Reading Antibody Mutations Against a YozE SAM-like Domain

The target is a YozE SAM-like domain-containing protein from Gammaproteobacteria: MNEKTERYADEMFPSDYESWRYCIEGKCGQSLTPEFLQARIAILGDPHHEESRRFASLYGEPWREQVLAWFQRAADEAR

The starting antibody Fv, with heavy (HC) and light (LC) chains each numbered sequentially: VH: QVQLQESGPGLVKPSQTLSLTCSFSGFSFSTDVFWVGWIRQPSGKGLEWLAYILFTGSTKYNPSLKSRLTISKDTSKNQVSLKITSVTAADTAVYFCARLRVLYFDYWGQGTLVTVSS VL: DIQMTQSTSSLSASVGDRVTITCRASQRINYFVAWYQQKPGKAVKLLIYYASTLQSGVPSRFSGSGSGTDYTLTISSLQQEDFATYFCQQRSGGRYTFGQGTKLEIK

Modelled complex:
């Protein structure tokens, strides 16, 4: 049984930005600080980074692009 | 304040390599997480994205120009360079560099005209 | 690649007019659309990003809307300084494509 894998799958497929943001901040309790957002954008925006490659391998390039865009949107709002 | 400026040769002969440099200030690869991209515009025509580079040195190219493009950076000088090999008249355009925030280009240079002519 | 089409290449209008410029994507996109203003010899200026978010310092007479394949830029009351060429742009698959541009001219 892989409880972490099942949890990540549920959280990886929000239907829109507000749902995604609620999952991160509300359900997971992760603050979307500028430092956190910059780190996520640097990782997911780099197609050669090991985490980014693994993300795309598990969930697809289109989903990586979508999540990257949501991190950037959150970063723009935090400014 | 954020500023970018392109420099290039002005005139290049067919089959030669076109080299462009983007110098920028008001942000830095060493202190900020930004991308820098190149866009070109033939006279009286639309804009075409060419390439971008991350502060890490990772790159992405417009596949329509295939392997003719090379983008690189010099972090200590806050510069990004673009090379286009084997140029033809179709490469005649105004070339812009711009700061890229993943989805959009928020600050652009004024552009530099490059003419490919015998 | 996703193509962005601006069906109108040139528009004539007068100061004070309400102007709408349209952009159509060749397939659905996730409102990751930006609008730019270009004047000859000047740096291109970002107006709108995320389809409807106004860039800081851009006058409030500019607005953007749309979803799916159809996106618009609206200037509610045209000013003399607004005569320029306007481009839409999208990103998908790590690539960027622009519309062909719409030149806004004085009637």
């Amino acid at each position: 049984m892989n409880e972490k894998t099942e949890r990540y799958a549920d959280e990886m497929f929000p239907s829109d930005y507000e749902s995604w943001r609620y999952c991160i901040e509300g359900k997971c309790g992760q603050s979307l600080t500028p430092e956190f957002l910059q780190a996520r954008i640097a990782i997911l925006g780099d197609p050669h980074h090991e985490e980014s490659r693994r993300f795309a391998s598990l969930y697809g390039e289109p989903w990586r692009e979508q999540v990257l865009a949501w991190f950037q949107r959150a970063a723009d709002e935090a400014r | 304040q954020v500023q970018l400026q392109e420099s290039g040769p002005g005139l290049v002969k067919p089959s030669q390599t076109l080299s462009l440099t983007c110098s920028f200030s008001g942000f830095s690869f060493s202190t900020d997480v930004f991308w820098v991209g190149w866009i070109r515009q033939p006279s009286g025509k639309g804009l075409e994205w060419l390439a971008y580079i991350l502060f890490t040195g990772s790159t992405k190219y417009n596949p329509s120009l295939k392997s003719r493009l090379t983008i690189s950076k010099d972090t200590s000088k806050n510069q990004v360079s673009l090379k286009i090999t084997s140029v033809t008249a179709a490469d005649t355009a105004v070339y812009f560099c711009a700061r890229l925030r993943v989805l959009y280009f928020d600050y652009w240079g004024q552009g530099t005209l490059v003419t490919v002519s015998s | 690649d996703i193509q962005m089409t601006q069906s109108t290449s040139s528009l004539s209008a007068s100061v004070g007019d309400r102007v709408t410029i349209t952009c159509r994507a060749s397939q659905r996109i996730n409102y990751f659309v930006a609008w730019y203003q270009q004047k000859p010899g000047k740096a291109v200026k970002l107006l709108i990003y995320y389809a409807s978010t106004l860039q800081s310092g851009v006058p409030s007479r500019f607005s953007g809307s749309g979803s799916g394949t159809d996106y618009t830029l609206t200037i509610s009351s045209l000013q003399q300084e607004d005569f320029a060429t306007y481009f839409c742009q999208q990103r998908s698959g790590g690539r960027y494509t622009f519309g062909q541009g719409t030149k806004l001219e004085i009637k």

All structures and binding changes here are computed predictions, not measurements.

The first round pairs HC F55W with LC Y31N. HC Phe55 rests against target Ala42, while LC Tyr31 has no consistent contact. Do these mutations reduce predicted affinity?

Result: Yes. The model cannot place the variant reliably, so neither mutation can be singled out. The start remains the parent, the design each round builds on until a variant beats it.

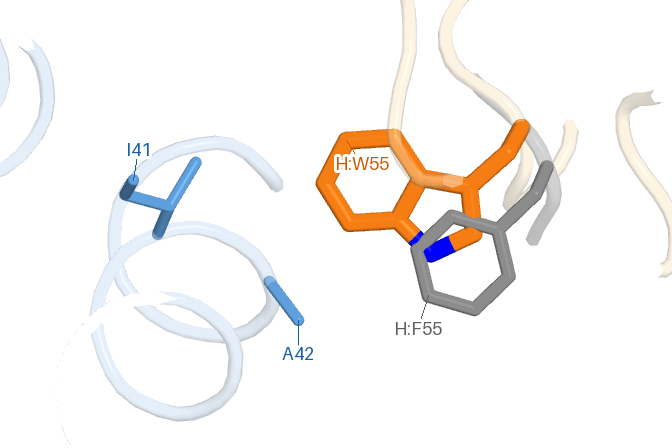
HC F55W near target Ile41 and Ala42, with the old side chain gray, the new one orange and target residues blue. Dashes in these pictures mark polar contacts in a single prediction; a bond that most other predictions lack is treated as absent in the text.

HC Phe55 touches target Ala42, and HC Tyr104 hydrogen-bonds to target Asp76. After HC F55R and Y104R, how well does the antibody bind?

Result: Less well than the parent, the model predicts. No dependable pose emerges, although arginine could in principle pair with aspartate.

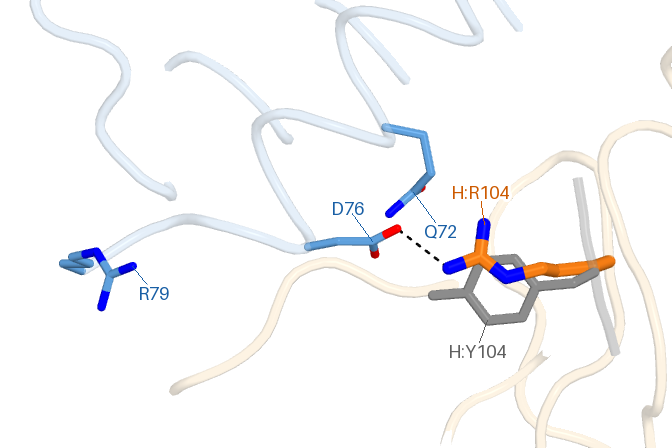
HC Y104R beside target Gln72, Asp76 and Arg79.

LC Tyr50 lies against target Arg73 and Asp76, hydrogen-bonding to the former's backbone and to the latter. Does LC Y50W bind more tightly than the parent?

Result: No, it is predicted to bind less tightly. Its placement is uncertain, but the larger ring probably cannot reproduce tyrosine's hydrogen-bond geometry.

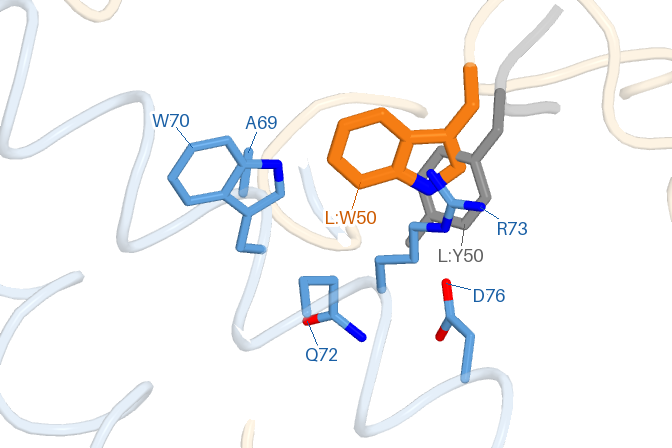
LC Y50W with target Ala69, Arg73 and Asp76.

HC Val33 touches target Gln38 and Ala42, and LC Phe32 touches target Gln66 and Ala69. What verdict describes the predicted effect of HC V33Y with LC F32E?

Result: Improvement, and this variant becomes the parent. HC Tyr33 meets target Gln38 and Ile41, LC Glu32 hydrogen-bonds to target Gln66, and HC Arg101 gains a salt bridge to target Asp76. Glutamate may suit the glutamine's amide better than a nonpolar ring does, though this round cannot separate the mutations.

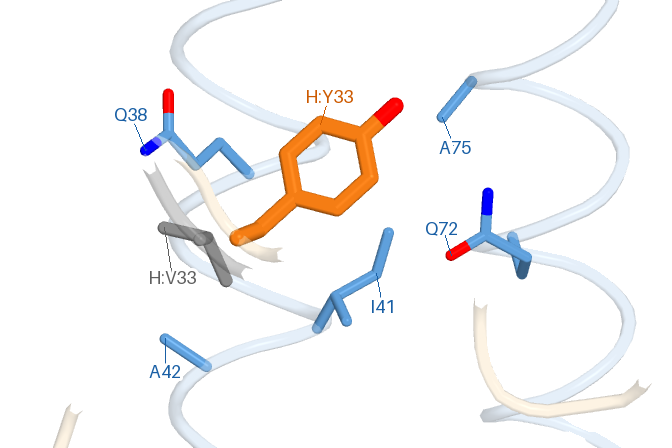
HC V33Y among target Gln38, Ile41 and Ala42.

HC Asp32 grazes target Gln38, and HC Tyr104 hydrogen-bonds to target Asp76. Would HC D32E with Y104F make the binder better?

Result: Probably not; it looks far worse and has no reliable pose. Phenylalanine lacks the hydroxyl for that bond, a plausible cause, though HC D32E may contribute.

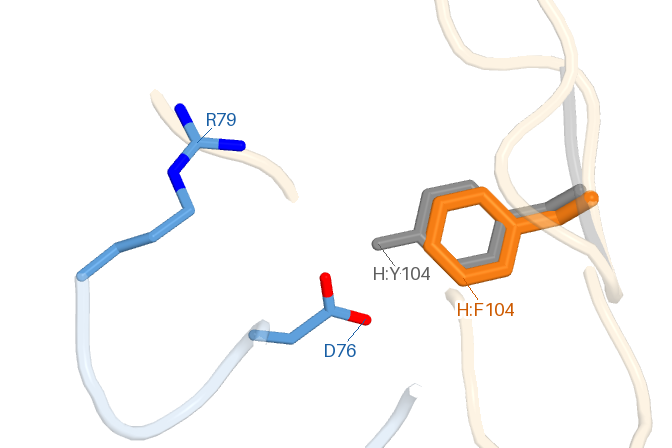
HC Y104F near target Asp76 and Arg79.

HC Leu54 leans on target Asp46, while LC Gly94 only brushes target Glu65. Does HC L54F with LC G94P reduce predicted affinity?

Result: No, it raises it, and both mutations join the parent. HC Phe54 covers target Ala42, Gly45 and Asp46, while LC Pro94 makes no lasting contact. HC Trp35 gains target Ile41 and Leu68, and HC Thr56 settles against target Asp46. Broader packing seems to outweigh the hydrogen bonds lost from HC Ser58 and LC Asn30.

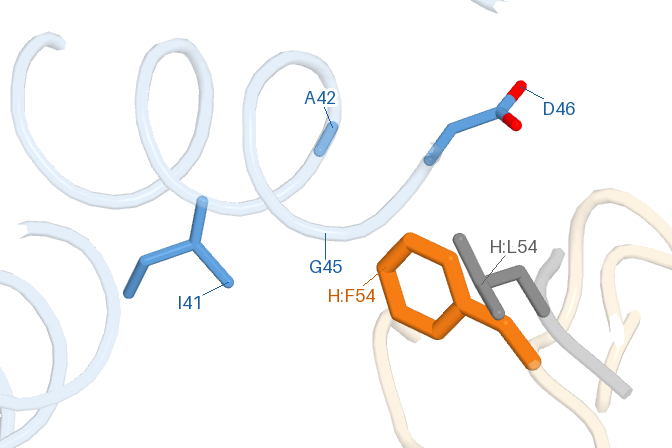
HC L54F with target Ala42, Gly45 and Asp46.

HC Arg101 now rests on target Gln72, close to the like-charged target Arg79, and LC Gly93 skims target Glu65. How well does the antibody bind after HC R101L and LC G93N?

Result: Predicted binding is far weaker, with no trustworthy pose. Any relief of charge repulsion apparently fails to offset the cost of one or both mutations.

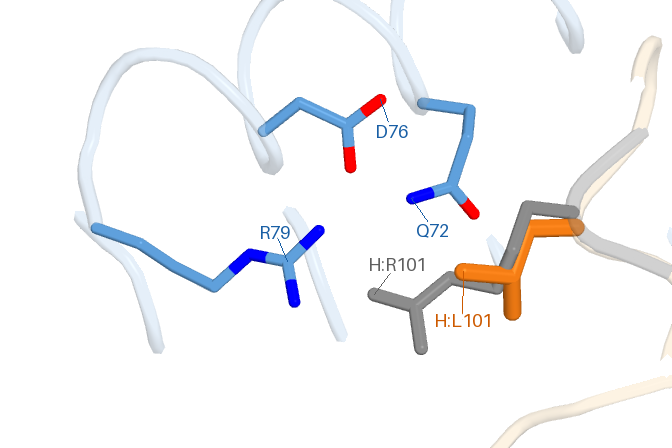
HC R101L, overlaid on the parent's pose, near target Gln72, Asp76 and Arg79.

HC Lys60 forms a salt bridge with target Glu65, near target Arg64. Does HC K60F bind more tightly than the parent?

Result: No, far less tightly in the model. The ring reaches target Pro47 and HC Ser58 regains its bond to target Asp46, but these seem poor substitutes for the charge pair.

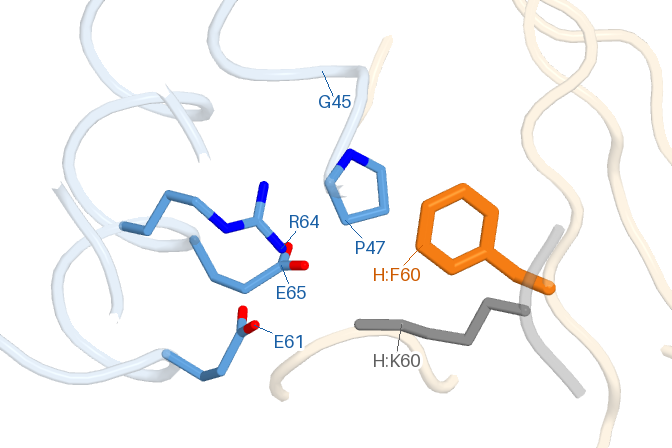
HC K60F among target Pro47, Arg64 and Glu65.

HC Phe54 spans target Ala42, Gly45 and Asp46. What does the reversion HC F54L do to predicted binding?

Result: Decline, and a large one. The antibody shifts, HC Leu54 holds no stable contact, and HC Trp35 and Thr56 lose their added packing. This single mutation suggests that the flat ring anchors its neighbours too.

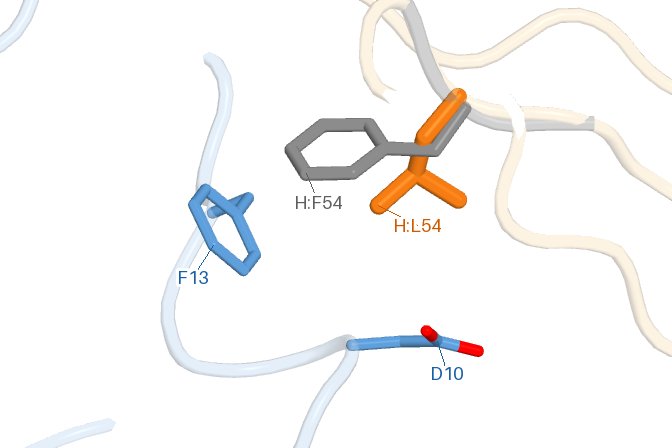
HC F54L, with the parent overlaid on the new pose, near target Asp10 and Phe13.

HC Trp35 sits against target Ile41, Gly45 and Leu68. Would HC W35K improve the binder?

Result: Probably not; it looks far worse, and the model finds no convincing arrangement. A flexible, charged lysine likely suits this nonpolar patch poorly.

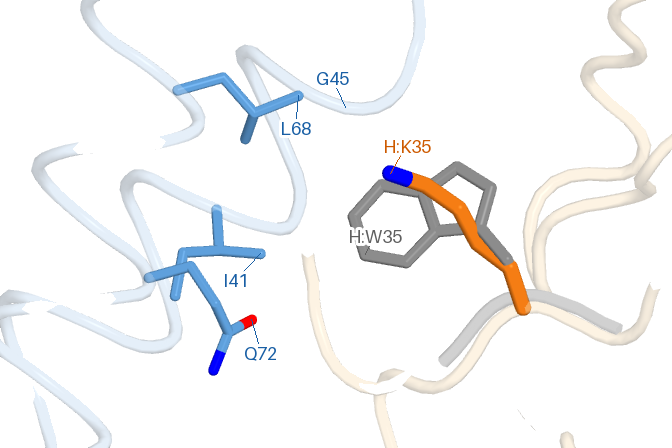
HC W35K, overlaid on the parent's pose, with target Ile41, Gly45 and Leu68.

HC Ser58 touches target Pro47. Does HC S58I reduce predicted affinity?

Result: Yes, sharply. Isoleucine contacts target Asp46, Pro47 and His48, but HC Phe54 loses target Ala42 and HC Thr56 loses its hydrogen bond to target Asp46. The added bulk appears to displace more useful interactions.

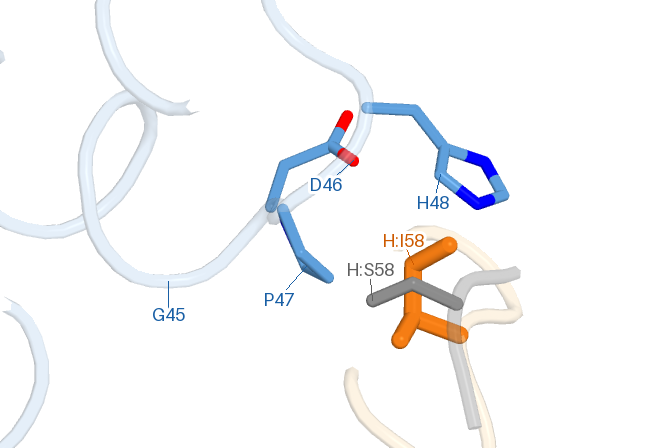
HC S58I beside target Asp46, Pro47 and His48.

HC Tyr33 touches target Gln38, and HC Phe54 covers target Ala42, Gly45 and Asp46. After HC Y33V and F54Y, how well does the antibody bind?

Result: Far less well, by prediction. HC Val33 contacts target Gln38, Ile41 and Ala42, and HC Tyr54 keeps the ring's packing while hydrogen-bonding to the backbone of target Ile41 and Ala42. However, LC Glu32 loses its bond to target Gln66, and LC Tyr50 its bond to target Arg73. Accommodating the hydroxyl may disturb the wider fit.

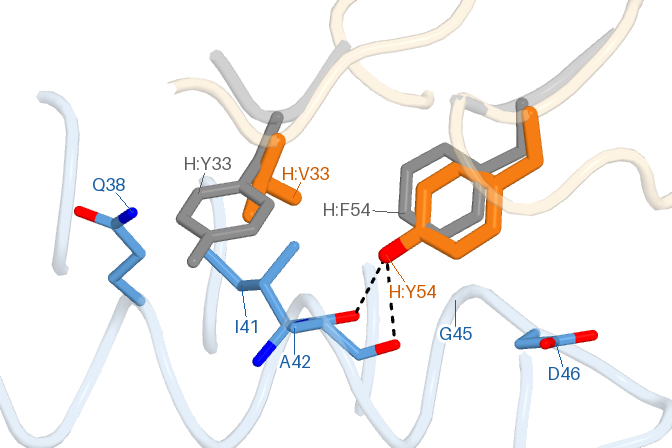
HC F54Y and Y33V with target Gln38, Ile41, Ala42 and Asp46.

HC Thr56 presses against and hydrogen-bonds to target Asp46, while HC Leu103 touches target Ala69. Does HC T56S with L103W bind more tightly than the parent?

Result: No, predicted binding is much weaker and the pose is unresolved. Losing threonine's methyl group, crowding in a tryptophan, or both could be responsible.

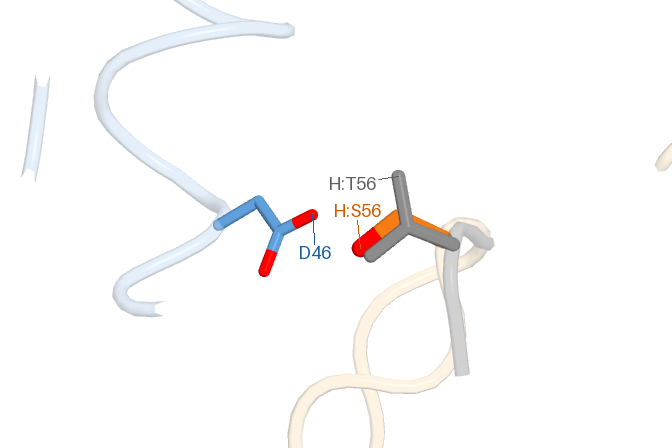
HC T56S, overlaid on the parent's pose, beside target Asp46.

HC Lys60 pairs with the charge of target Glu65, and LC Arg91 hydrogen-bonds to that residue's backbone. Which word sums up the predicted effect of HC K60N with LC R91H?

Result: Decline, a steep one. Neither replacement keeps a steady contact, and HC Trp35, HC Arg101 and LC Tyr50 also lose interactions. The shorter side chains probably cannot reach the glutamate.

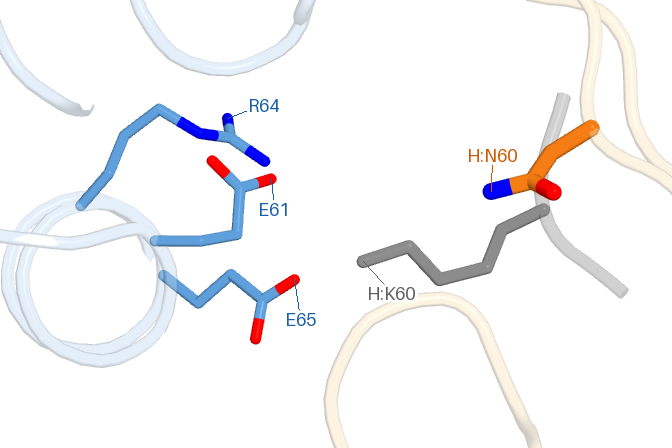
HC K60N near target Glu61, Arg64 and Glu65.

HC Phe54 lies over target Ala42, Gly45 and Asp46, and LC Glu32 hydrogen-bonds to target Gln66. Would HC F54Y with LC E32F make a better binder?

Result: Probably not; it looks much worse and cannot be placed with confidence. LC Phe32 cannot make glutamate's bond, and HC Tyr54 again accompanies a decline, so either may be at fault.

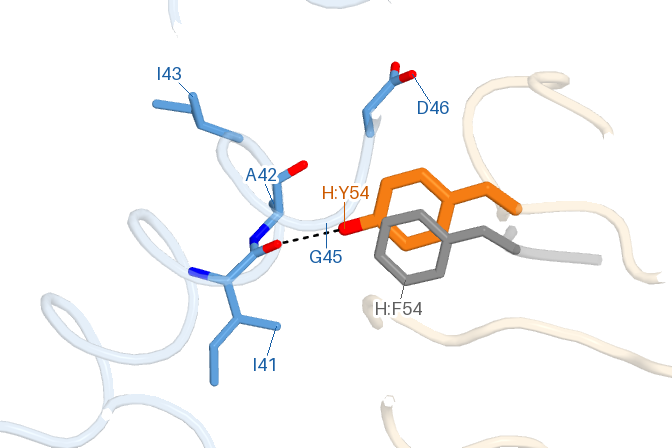
HC F54Y among target Ile41, Ala42, Gly45 and Asp46.

LC Tyr50 still lies against and hydrogen-bonds to target Arg73 and Asp76. Does LC Y50F lower predicted affinity?

Result: Yes, greatly, leaving no credible pose. Only the hydroxyl is removed, and tryptophan also fares poorly here, so a precisely placed hydrogen-bonding group seems necessary.

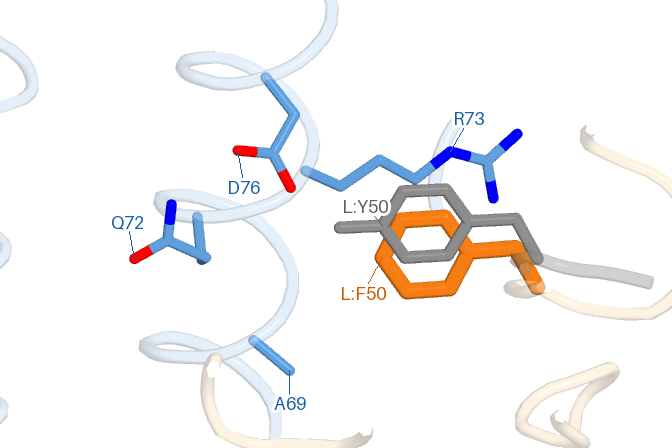
LC Y50F with target Gln72, Arg73 and Asp76.

HC Trp35 covers target Ile41, Gly45 and Leu68, and HC Tyr104 hydrogen-bonds to target Asp76. How well does the antibody bind after HC W35V and Y104K?

Result: It is expected to bind far less well, and its position is unclear. Valine probably leaves the nonpolar patch underfilled, and lysine may not replace tyrosine despite its complementary charge.

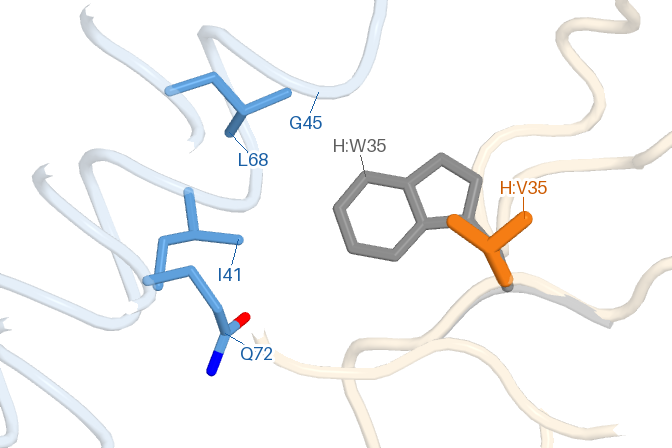
HC W35V, overlaid on the parent's pose, near target Ile41, Gly45 and Leu68.

HC Tyr33 contacts only target Gln38. Does HC Y33V on its own bind more tightly than the parent?

Result: Yes, it is predicted to, and it becomes the parent. The compact valine meets target Gln38, Ile41 and Ala42, apparently fitting this helix better. In hindsight, this points to LC F32E for the gain in round four and HC F54Y for the loss in round twelve.

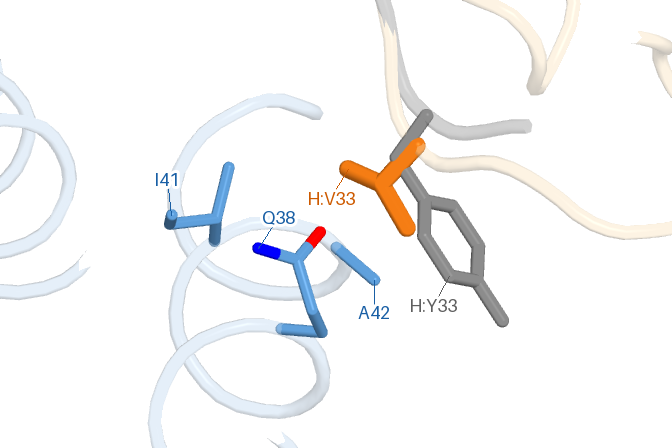
HC Y33V with target Gln38, Ile41 and Ala42.

The best design carries HC L54F, LC F32E and LC G94P, and is predicted to bind far better than the start: VH: QVQLQESGPGLVKPSQTLSLTCSFSGFSFSTDVFWVGWIRQPSGKGLEWLAYIFFTGSTKYNPSLKSRLTISKDTSKNQVSLKITSVTAADTAVYFCARLRVLYFDYWGQGTLVTVSS VL: DIQMTQSTSSLSASVGDRVTITCRASQRINYEVAWYQQKPGKAVKLLIYYASTLQSGVPSRFSGSGSGTDYTLTISSLQQEDFATYFCQQRSGPRYTFGQGTKLEIK

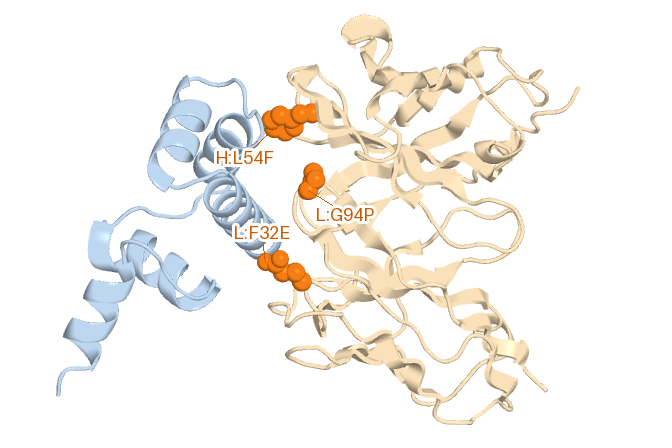
The final complex, with the target pale blue, the antibody pale orange and side chains that differ from the start as orange spheres.

Against this target, the predictions favor broad nonpolar rings at HC Trp35 and Phe54, covering target Ile41, Ala42, Gly45 and Leu68, with a compact HC Val33 alongside. HC Phe55, Val102 and Leu103 extend the packing.

Around that core, they favor well-placed polar partners: HC Lys60 for target Glu65, LC Glu32 for target Gln66, HC Thr56 for target Asp46, and the hydroxyls of LC Tyr50 and HC Tyr104 for target Asp76. Of these, only HC Lys60 and LC Tyr50 are tested singly, and the separate value of LC Pro94 is unknown.

The predictions argue against lysine at HC 35, leucine or tyrosine at HC 54, bulk at HC 58, and losing the HC 60 charge or the LC 50 hydroxyl. They also warn against gaining contacts at one position at the expense of these anchors.